# Side-chain preferences at a nanobody interface with a DUF6883 protein

A phenylalanine in a loop of the target, a bacterial DUF6883 domain-containing protein, sits among side chains from the framework and all three complementarity-determining regions (CDRs) of the starting nanobody. All structures and binding effects described here are model predictions, not experimental findings.

Target sequence: MNRLPNAYLAVVDESKVNAYLLSESHPAGRAKAAFFRRHGFRVAAWEVLRDALIVHGRTADVVSTIETPFGTKYILEGTLAAPDGRSPRLRTVWFVTTGETSLRLVTAYPAVGGEK

Starting nanobody: EVQLQESGGGLVQAGGSLRLSCAASGRIFSIDIMGWFRQAPGKEREFVAEIQLIGGSTYYADSVKGRFTISRDNAKNTVYLQMNSLKPEDTAVYYCAAEDSLDDYTLYWGQGTQVTVSS

Here is the predicted structure of the unmutated complex.
Amino acid sequence: MNRLPNAYLAVVDESKVNAYLLSESHPAGRAKAAFFRRHGFRVAAWEVLRDALIVHGRTADVVSTIETPFGTKYILEGTLAAPDGRSPRLRTVWFVTTGETSLRLVTAYPAVGGEK
Amino acid sequence: EVQLQESGGGLVQAGGSLRLSCAASGRIFSIDIMGWFRQAPGKEREFVAEIQLIGGSTYYADSVKGRFTISRDNAKNTVYLQMNSLKPEDTAVYYCAAEDSLDDYTLYWGQGTQVTVSS
């Protein structure tokens, strides 16, 4: 069981939430926005999703580590505490540029392939 | 299925400036990281700069910090590298790169553009 290295430095940019994960217009994001909205996350209180994703980053297990020329990606899987009272399983992807220590959220999506 | 087209390379004297451009086309909606790498003769390709397209965060190799600036035009899916105070050691082929970070992890490369800095 591996945790995200330096998880206390994890950052979720407002634009990642409002312009992507909760955006109904972003082509790669709108299915994700439908998922998050179904669980009670809303643009008007975007920081609720930011904070839930930060908690996920601090508590979920690292299930994959991917080295790329840009840096290191960590794929995490664990439960997300949602406003609707449910705890769906979620994958989050975090990225650190080579030579840096702070982690930024790249994307988040429902865990694929099964219910647990 | 993503194409990257670089432009702006050339010959410049030390201390001079160049601006490289990289236009992305194709199935670009999953691309969230774009950046520049360079390769001098006989050396491995090395990271220069990156920008995250959602949010605009930028990062640089130590060797170019303060001299190079990466930026983007959101409306055009184009990324720029402004290179100031150029040195002969900046001579290299510069490659644009883009990564599909939102869906899978496919990495795309441009064809490269030559930058030559004479002393």

Residues are numbered sequentially along each chain, not by an antibody scheme. The phenylalanine is target F70, initially surrounded by binder I33, F37, E50, A97, E99 and L107. Each variant is built on and compared with the reference, the best design so far.

## Variant 1

If D104→Y + Y105→D is introduced, the nanobody is predicted to bind far worse. In CDR3, D104 has no stable partner, whereas Y105 lies against target I66, K73 and I75. Losing the ring may matter, but the variant cannot be placed reliably on the target, so the cause is uncertain.

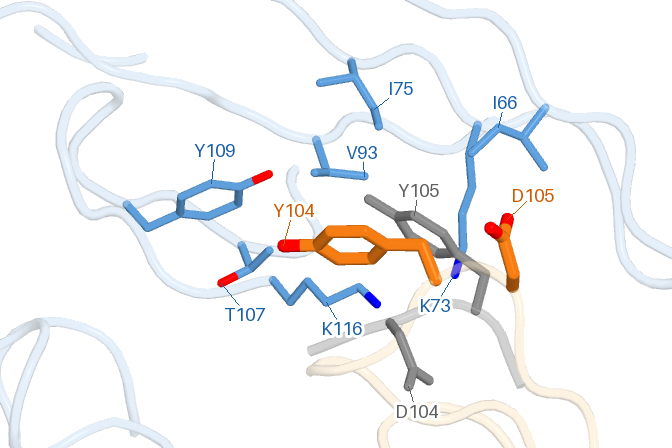
D104→Y + Y105→D near target I66, K73 and I75, with old side chains in gray, new ones in orange and target residues in blue. These views use one predicted model apiece and draw its polar contacts as dashes; the text follows the consensus of the predictions, so the two can differ.

## Variant 2

Once S30→F + Y59→E + Y105→I + L107→I is made, modelled binding is much looser, and no dependable complex emerges. In the reference, Y59 of CDR2 hydrogen-bonds to target R104 and touches target T97 and E100, so a glutamate here might meet repulsion. The isoleucines also reshape side chains that cover the target's I66 and P69–F70 patches.

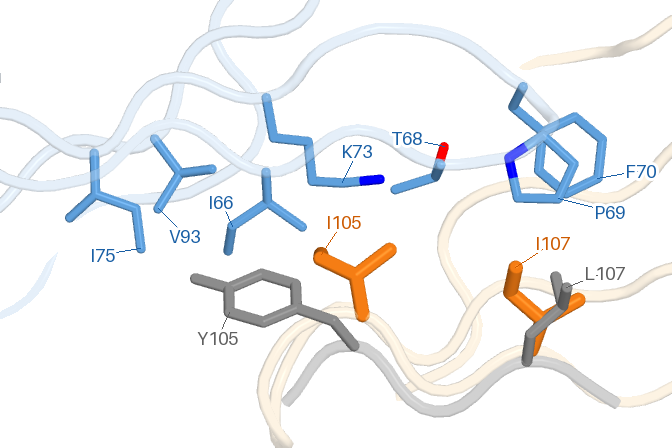
Y105→I + L107→I overlaid on the reference pose, with target I66, P69, F70 and I75.

## Variant 3

The next variant, F29→Y + Q52→R + S57→D + S101→Y, is computed to be a far weaker binder than the reference. Q52 of CDR2 originally hydrogen-bonds to target R104, and arginine would bring like charges together. This is only one candidate explanation, since the mutations arrive together and the new geometry is unresolved.

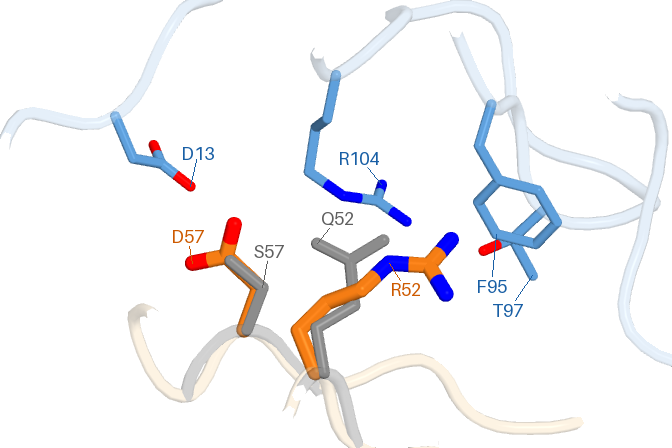
Q52→R + S57→D overlaid on the reference pose, with target D13 and R104.

## Variant 4

If CDR3 receives E99→F + L102→G, binding is expected to be far worse, with no trustworthy pose. Binder E99 forms a salt bridge with target K73, which phenylalanine cannot reproduce. Binder L102 rests on target Y20 and V106, and glycine removes that side chain while making the loop more flexible. Either loss could be responsible.

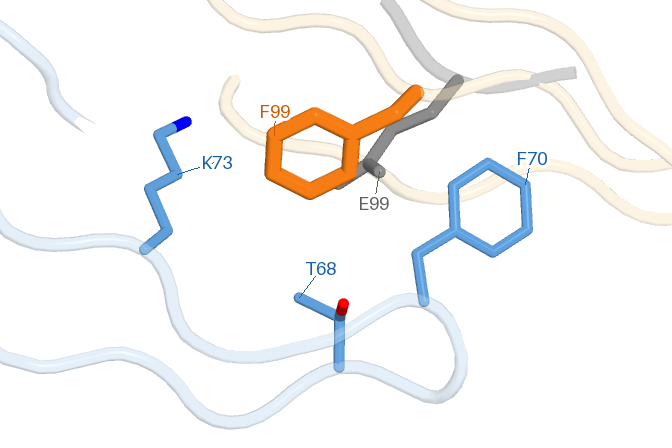
E99→F beside target T68, F70 and K73.

## Variant 5

With S30→V + A98→I + L102→R + Y105→F in place, predicted binding weakens sharply. Arginine brings a charge to the largely nonpolar site at target Y20 and V106, while isoleucine adds bulk where binder A98 only grazes target F70. Both are plausible liabilities, although no reliable structure shows their effects.

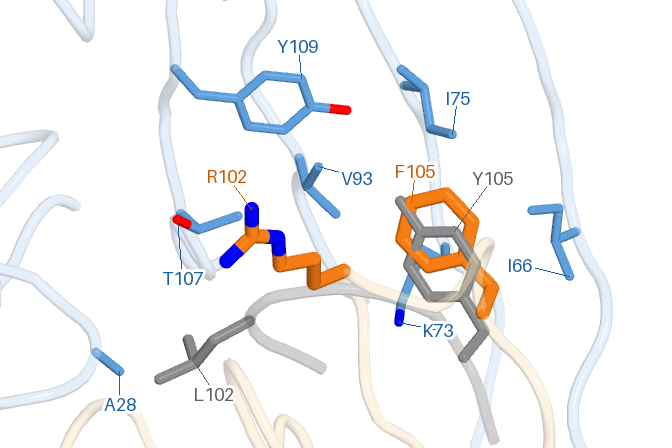
L102→R + Y105→F with target A28, I66, K73 and I75.

## Variant 6

The combination F29→I + Q52→Y + S57→D + Y59→V yields a much looser predicted binder, whose placement is uncertain. It replaces both Q52 and Y59, the CDR2 residues that hydrogen-bond to target R104, along with the CDR1 ring lying on target P27. Disturbed polar pairing and lost packing cannot be separated here.

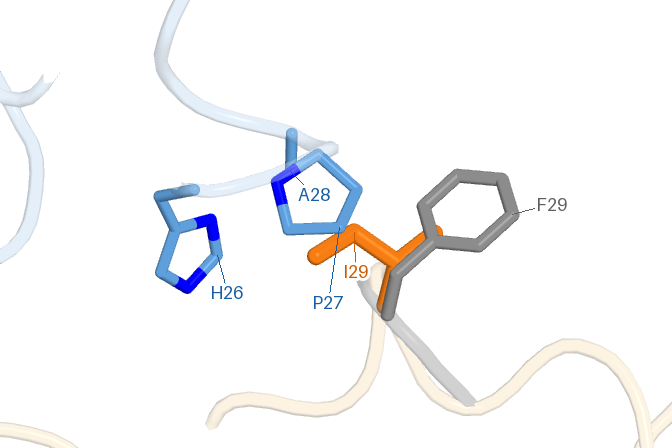
F29→I overlaid on the reference pose, with target H26, P27 and A28.

## Variant 7

If I33→A + Q52→N is made, the nanobody is predicted to bind far worse and has no convincing pose. Both side chains become shorter: binder I33 normally meets target F70 and F95, and binder Q52 reaches target R104. The replacements keep similar chemistry but may fall short of these partners. The starting design remains the reference.

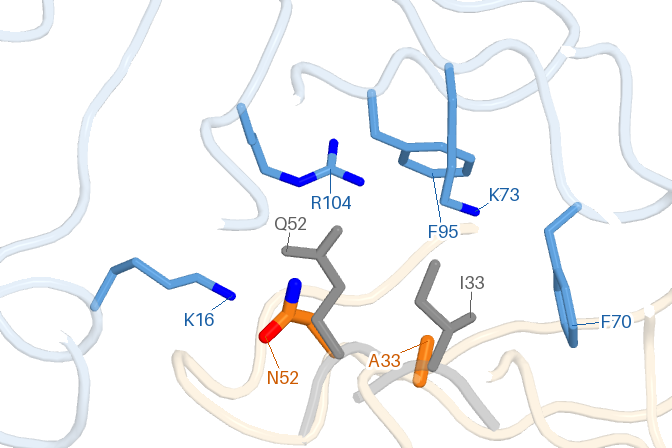
I33→A + Q52→N overlaid on the reference pose, with target F70, F95 and R104.

## Variant 8

Once E99→D + D103→E is introduced, the nanobody is predicted to bind more tightly. In CDR3, the shorter D99 keeps the salt bridge to target K73 and the packing against target F70, but leaves target T68. Binder E103 now brushes target A28, where the aspartate had no steady partner. Charge is conserved, which suggests a better geometric fit, though these small contact changes do not clearly explain the gain. Both mutations are carried forward.

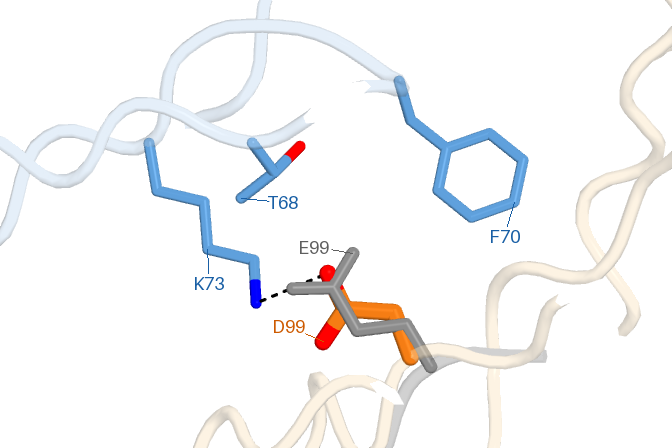
E99→D beside target T68, F70 and K73.

## Variant 9

Here I28→T + D104→Y + Y105→D + L107→V is evaluated, and the result is a tighter predicted binder than the reference. Binder Y105, which by now touches target I66, I75 and V93 and hydrogen-bonds to target Y109, gives way to an aspartate that retains I66 and forms salt bridges with target K73 and K116. Binder V107 keeps target P69 but releases F70, while binder T28 and Y104 make no lasting contact. Elsewhere, binder Y59 leaves target T97, and binder L102 loses its backbone hydrogen bond to target K32.

The same mutations at 104 and 105 fare badly in variant 1, so their effect appears to depend on the surrounding sequence, perhaps the shorter side chains at 99 and 107. All four mutations enter the reference.

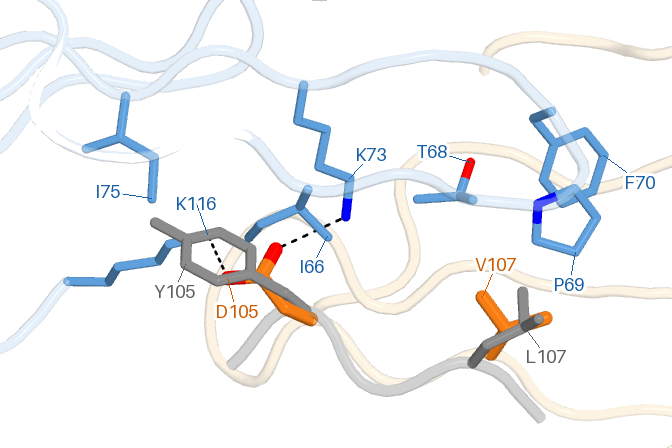
Y105→D + L107→V with target I66, P69, F70, K73 and K116.

## Variant 10

If F29→I + G35→R + G55→N + D105→N is applied, computed binding is far worse, and the complex is poorly defined. Binder G35 lies at the edge of target F70, where arginine may not fit. Asparagine at 105 also removes the charge that pairs with target K73 and K116.

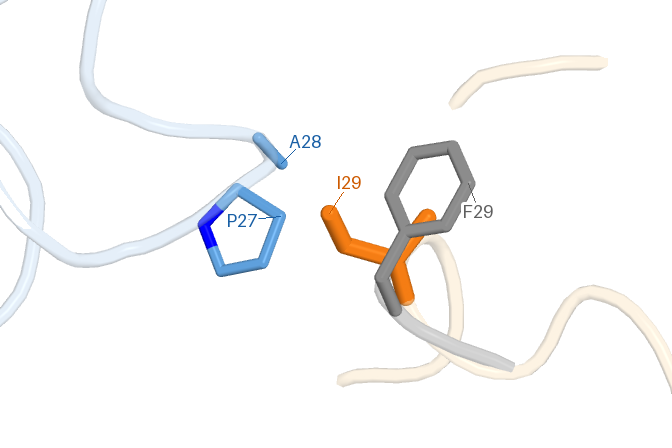
F29→I overlaid on the reference pose, with target P27 and A28.

## Variant 11

Once D32→L + L102→A is made, the nanobody is expected to bind much more loosely. Leucine cannot replace the salt bridges from D32 in CDR1 to target K16 and R104, and alanine offers little of the surface that binder L102 presents to target Y20, A28 and V106. Without a credible pose, neither loss can be singled out.

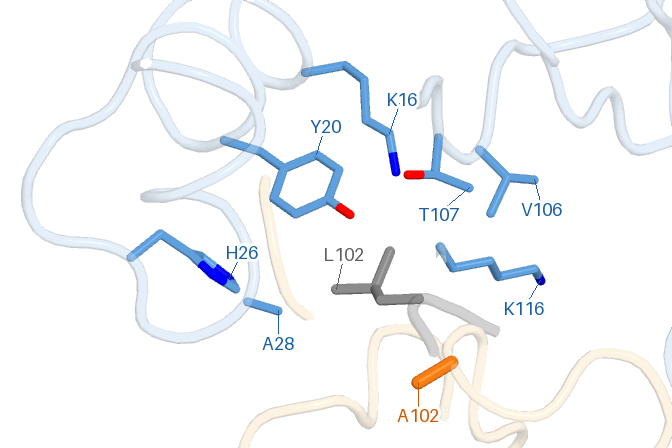
L102→A overlaid on the reference pose, with target Y20, A28 and V106.

## Variant 12

The pair I54→D + D105→S gives a far weaker predicted binder. In CDR2, I54 lies against target S15, K16 and Y20. Aspartate gains a salt bridge to K16 but loses the other packing and approaches the like-charged target D13. Binder S105 trades the lysine salt bridges for a hydrogen bond to target K73, and binder L102 loses target A28. The new ion pair apparently cannot offset these combined costs.

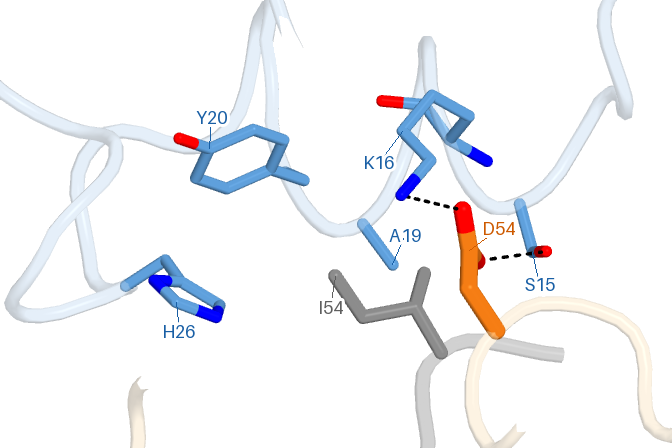
I54→D beside target S15, K16 and Y20.

## Variant 13

If F29→Y + D105→F is introduced, the nanobody is predicted to bind about equally well. Binder Y29 preserves the contact with target P27 and A28. Binder F105 exchanges target I66 and the salt bridges for target I75 and V93, while binder Y59 regains target T97. Nonpolar packing may therefore compensate for charge pairing at 105. The reference is unchanged.

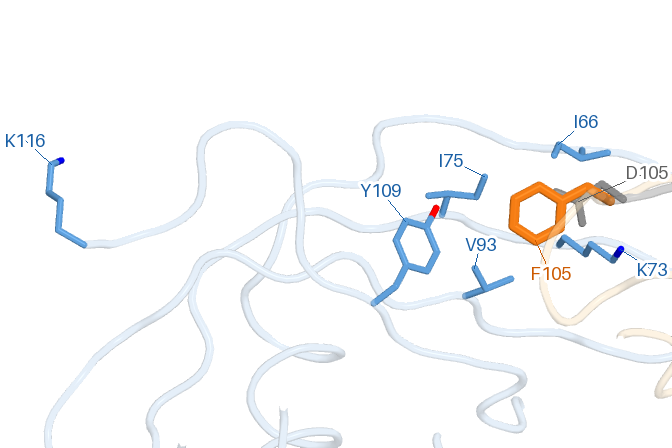
D105→F with target K73, I75, V93 and K116.

## Variant 14

With L102→G + V107→A in place, modelled binding is much looser, and no reliable arrangement is found. Both mutations strip nonpolar surface from CDR3, the first facing target Y20, A28 and V106, the second facing target P69. Reduced packing is the likely cost, possibly compounded by glycine's flexibility.

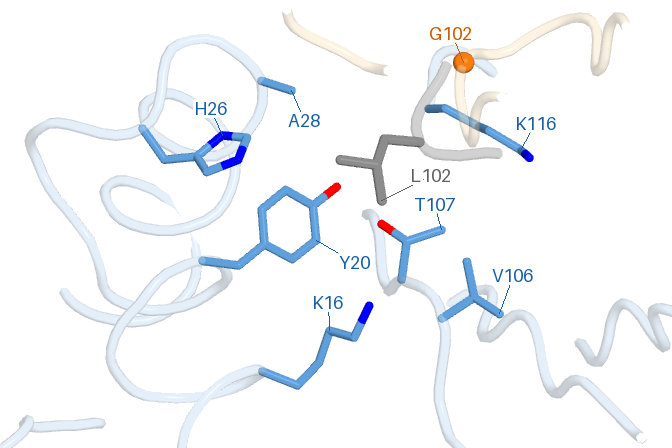
L102→G overlaid on the reference pose, with target Y20, A28 and V106.

## Variant 15

The set F29→H + D32→W + S101→W + L102→Y produces a far looser predicted binder. Binder W32 replaces its salt bridges with packing on target K73, F95 and V106, and binder W101 swaps hydrogen bonds for packing on target K32, T107 and Y109. Meanwhile, binder Y102 has no stable partner, H29 only skims target A28, and D105 loses target I66 and K73. The large rings seem to gain their contacts by displacing the existing interface.

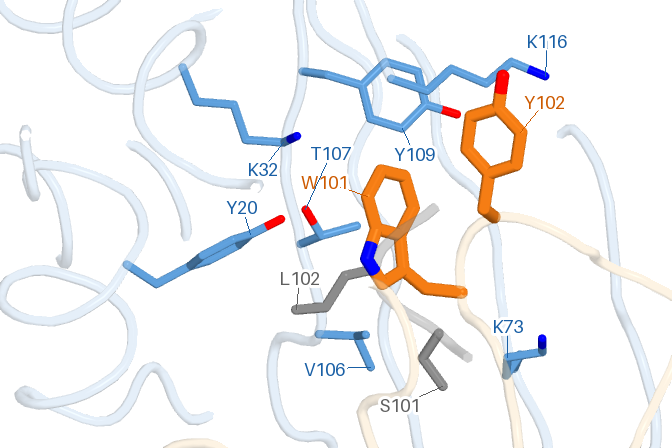
S101→W + L102→Y with target Y20, K32, T107 and Y109.

## Variant 16

If F29→Y + G35→S + L102→M + D105→N is made, predicted binding is far worse, with no well-defined pose. Variant 13 accommodates both Y29 and an uncharged residue at 105, which points tentatively to the other mutations. Serine may crowd the region beside target F70, and methionine may fit target Y20 and V106 less well than branched leucine.

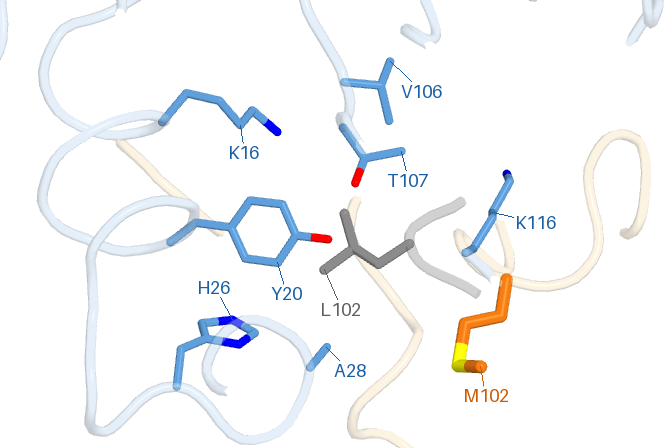
L102→M overlaid on the reference pose, with target Y20, A28 and V106.

## Variant 17

Once G35→A + L102→Y is introduced, computed binding weakens greatly. Both mutations add volume, one beside target F70 and the other against target Y20, A28 and V106. Crowding is a reasonable inference, but the variant cannot be positioned well enough to confirm it.

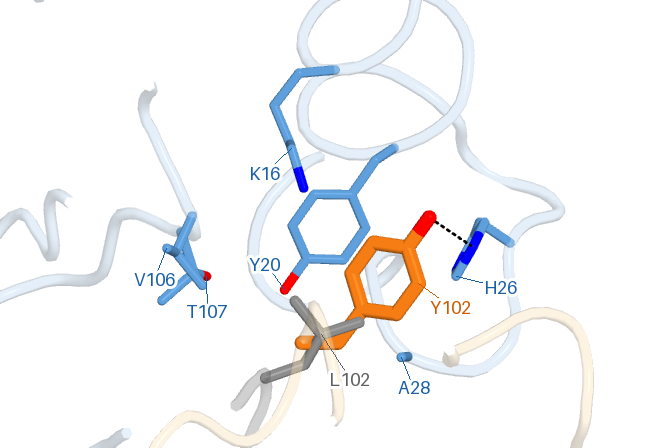
L102→Y beside target Y20, A28 and V106.

## Variant 18

The variant S30→I + I54→D + D99→M + E103→D is predicted to be a much weaker binder than the reference. Binder M99 lies against target T68, F70 and F95 but forfeits the salt bridge to target K73. Binder D54 merely grazes target S15, I30 has no steady partner, and L102 loses target Y20. Binder D103 leaves target A28 for a backbone hydrogen bond to K73, which apparently does not compensate.

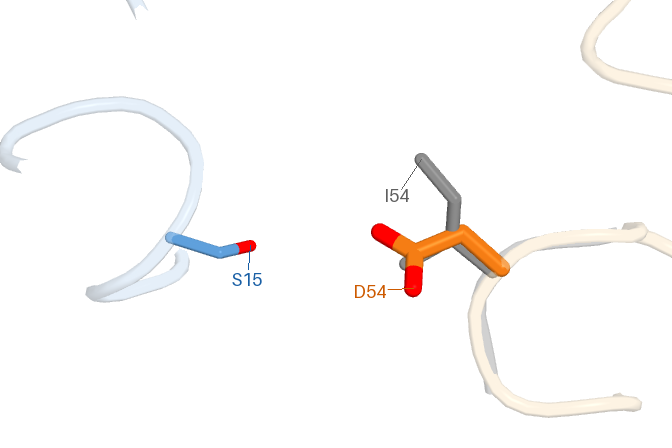
I54→D near target S15, with the reference binder overlaid on the new pose.

## What the target favors

The best design is variant 9, which carries I28→T + E99→D + D103→E + D104→Y + Y105→D + L107→V and is predicted to bind far better than the starting nanobody.

Final sequence: EVQLQESGGGLVQAGGSLRLSCAASGRTFSIDIMGWFRQAPGKEREFVAEIQLIGGSTYYADSVKGRFTISRDNAKNTVYLQMNSLKPEDTAVYYCAADDSLEYDTVYWGQGTQVTVSS

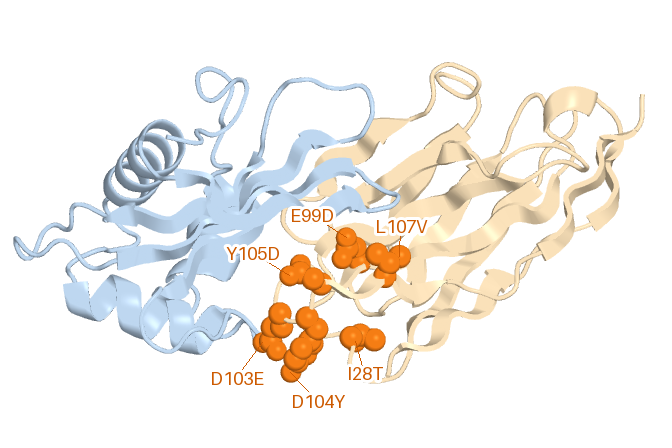
The final complex, with the target in pale blue, the binder in pale orange and side chains that differ from the start as orange spheres.

The predictions favor a largely nonpolar cradle for target P69 and F70, supplied by binder I33, F37, A97, V107 and W109. They also favor branched aliphatic residues at binder 54 and 102 against target Y20, and phenylalanine or tyrosine at binder 29 against target P27 and A28.

Around this packing, the favored design answers the target's basic residues with acidic and polar groups. Binder D32 pairs with target K16 and R104, and binder D99 with target K73, while binder E50, Q52 and S101 hydrogen-bond to target T97, R104 and K73, respectively. Binder position 105 appears to admit either an aspartate facing target K73 and K116, given suitable neighbors, or an aromatic ring on target I75 and V93.

The predictions disfavor variants that replace binder L102 or Q52, enlarge G35, put aspartate at 54, or remove the acid at 32 or 99. Because every variant combines mutations, these preferences are inferred from recurring patterns rather than isolated effects.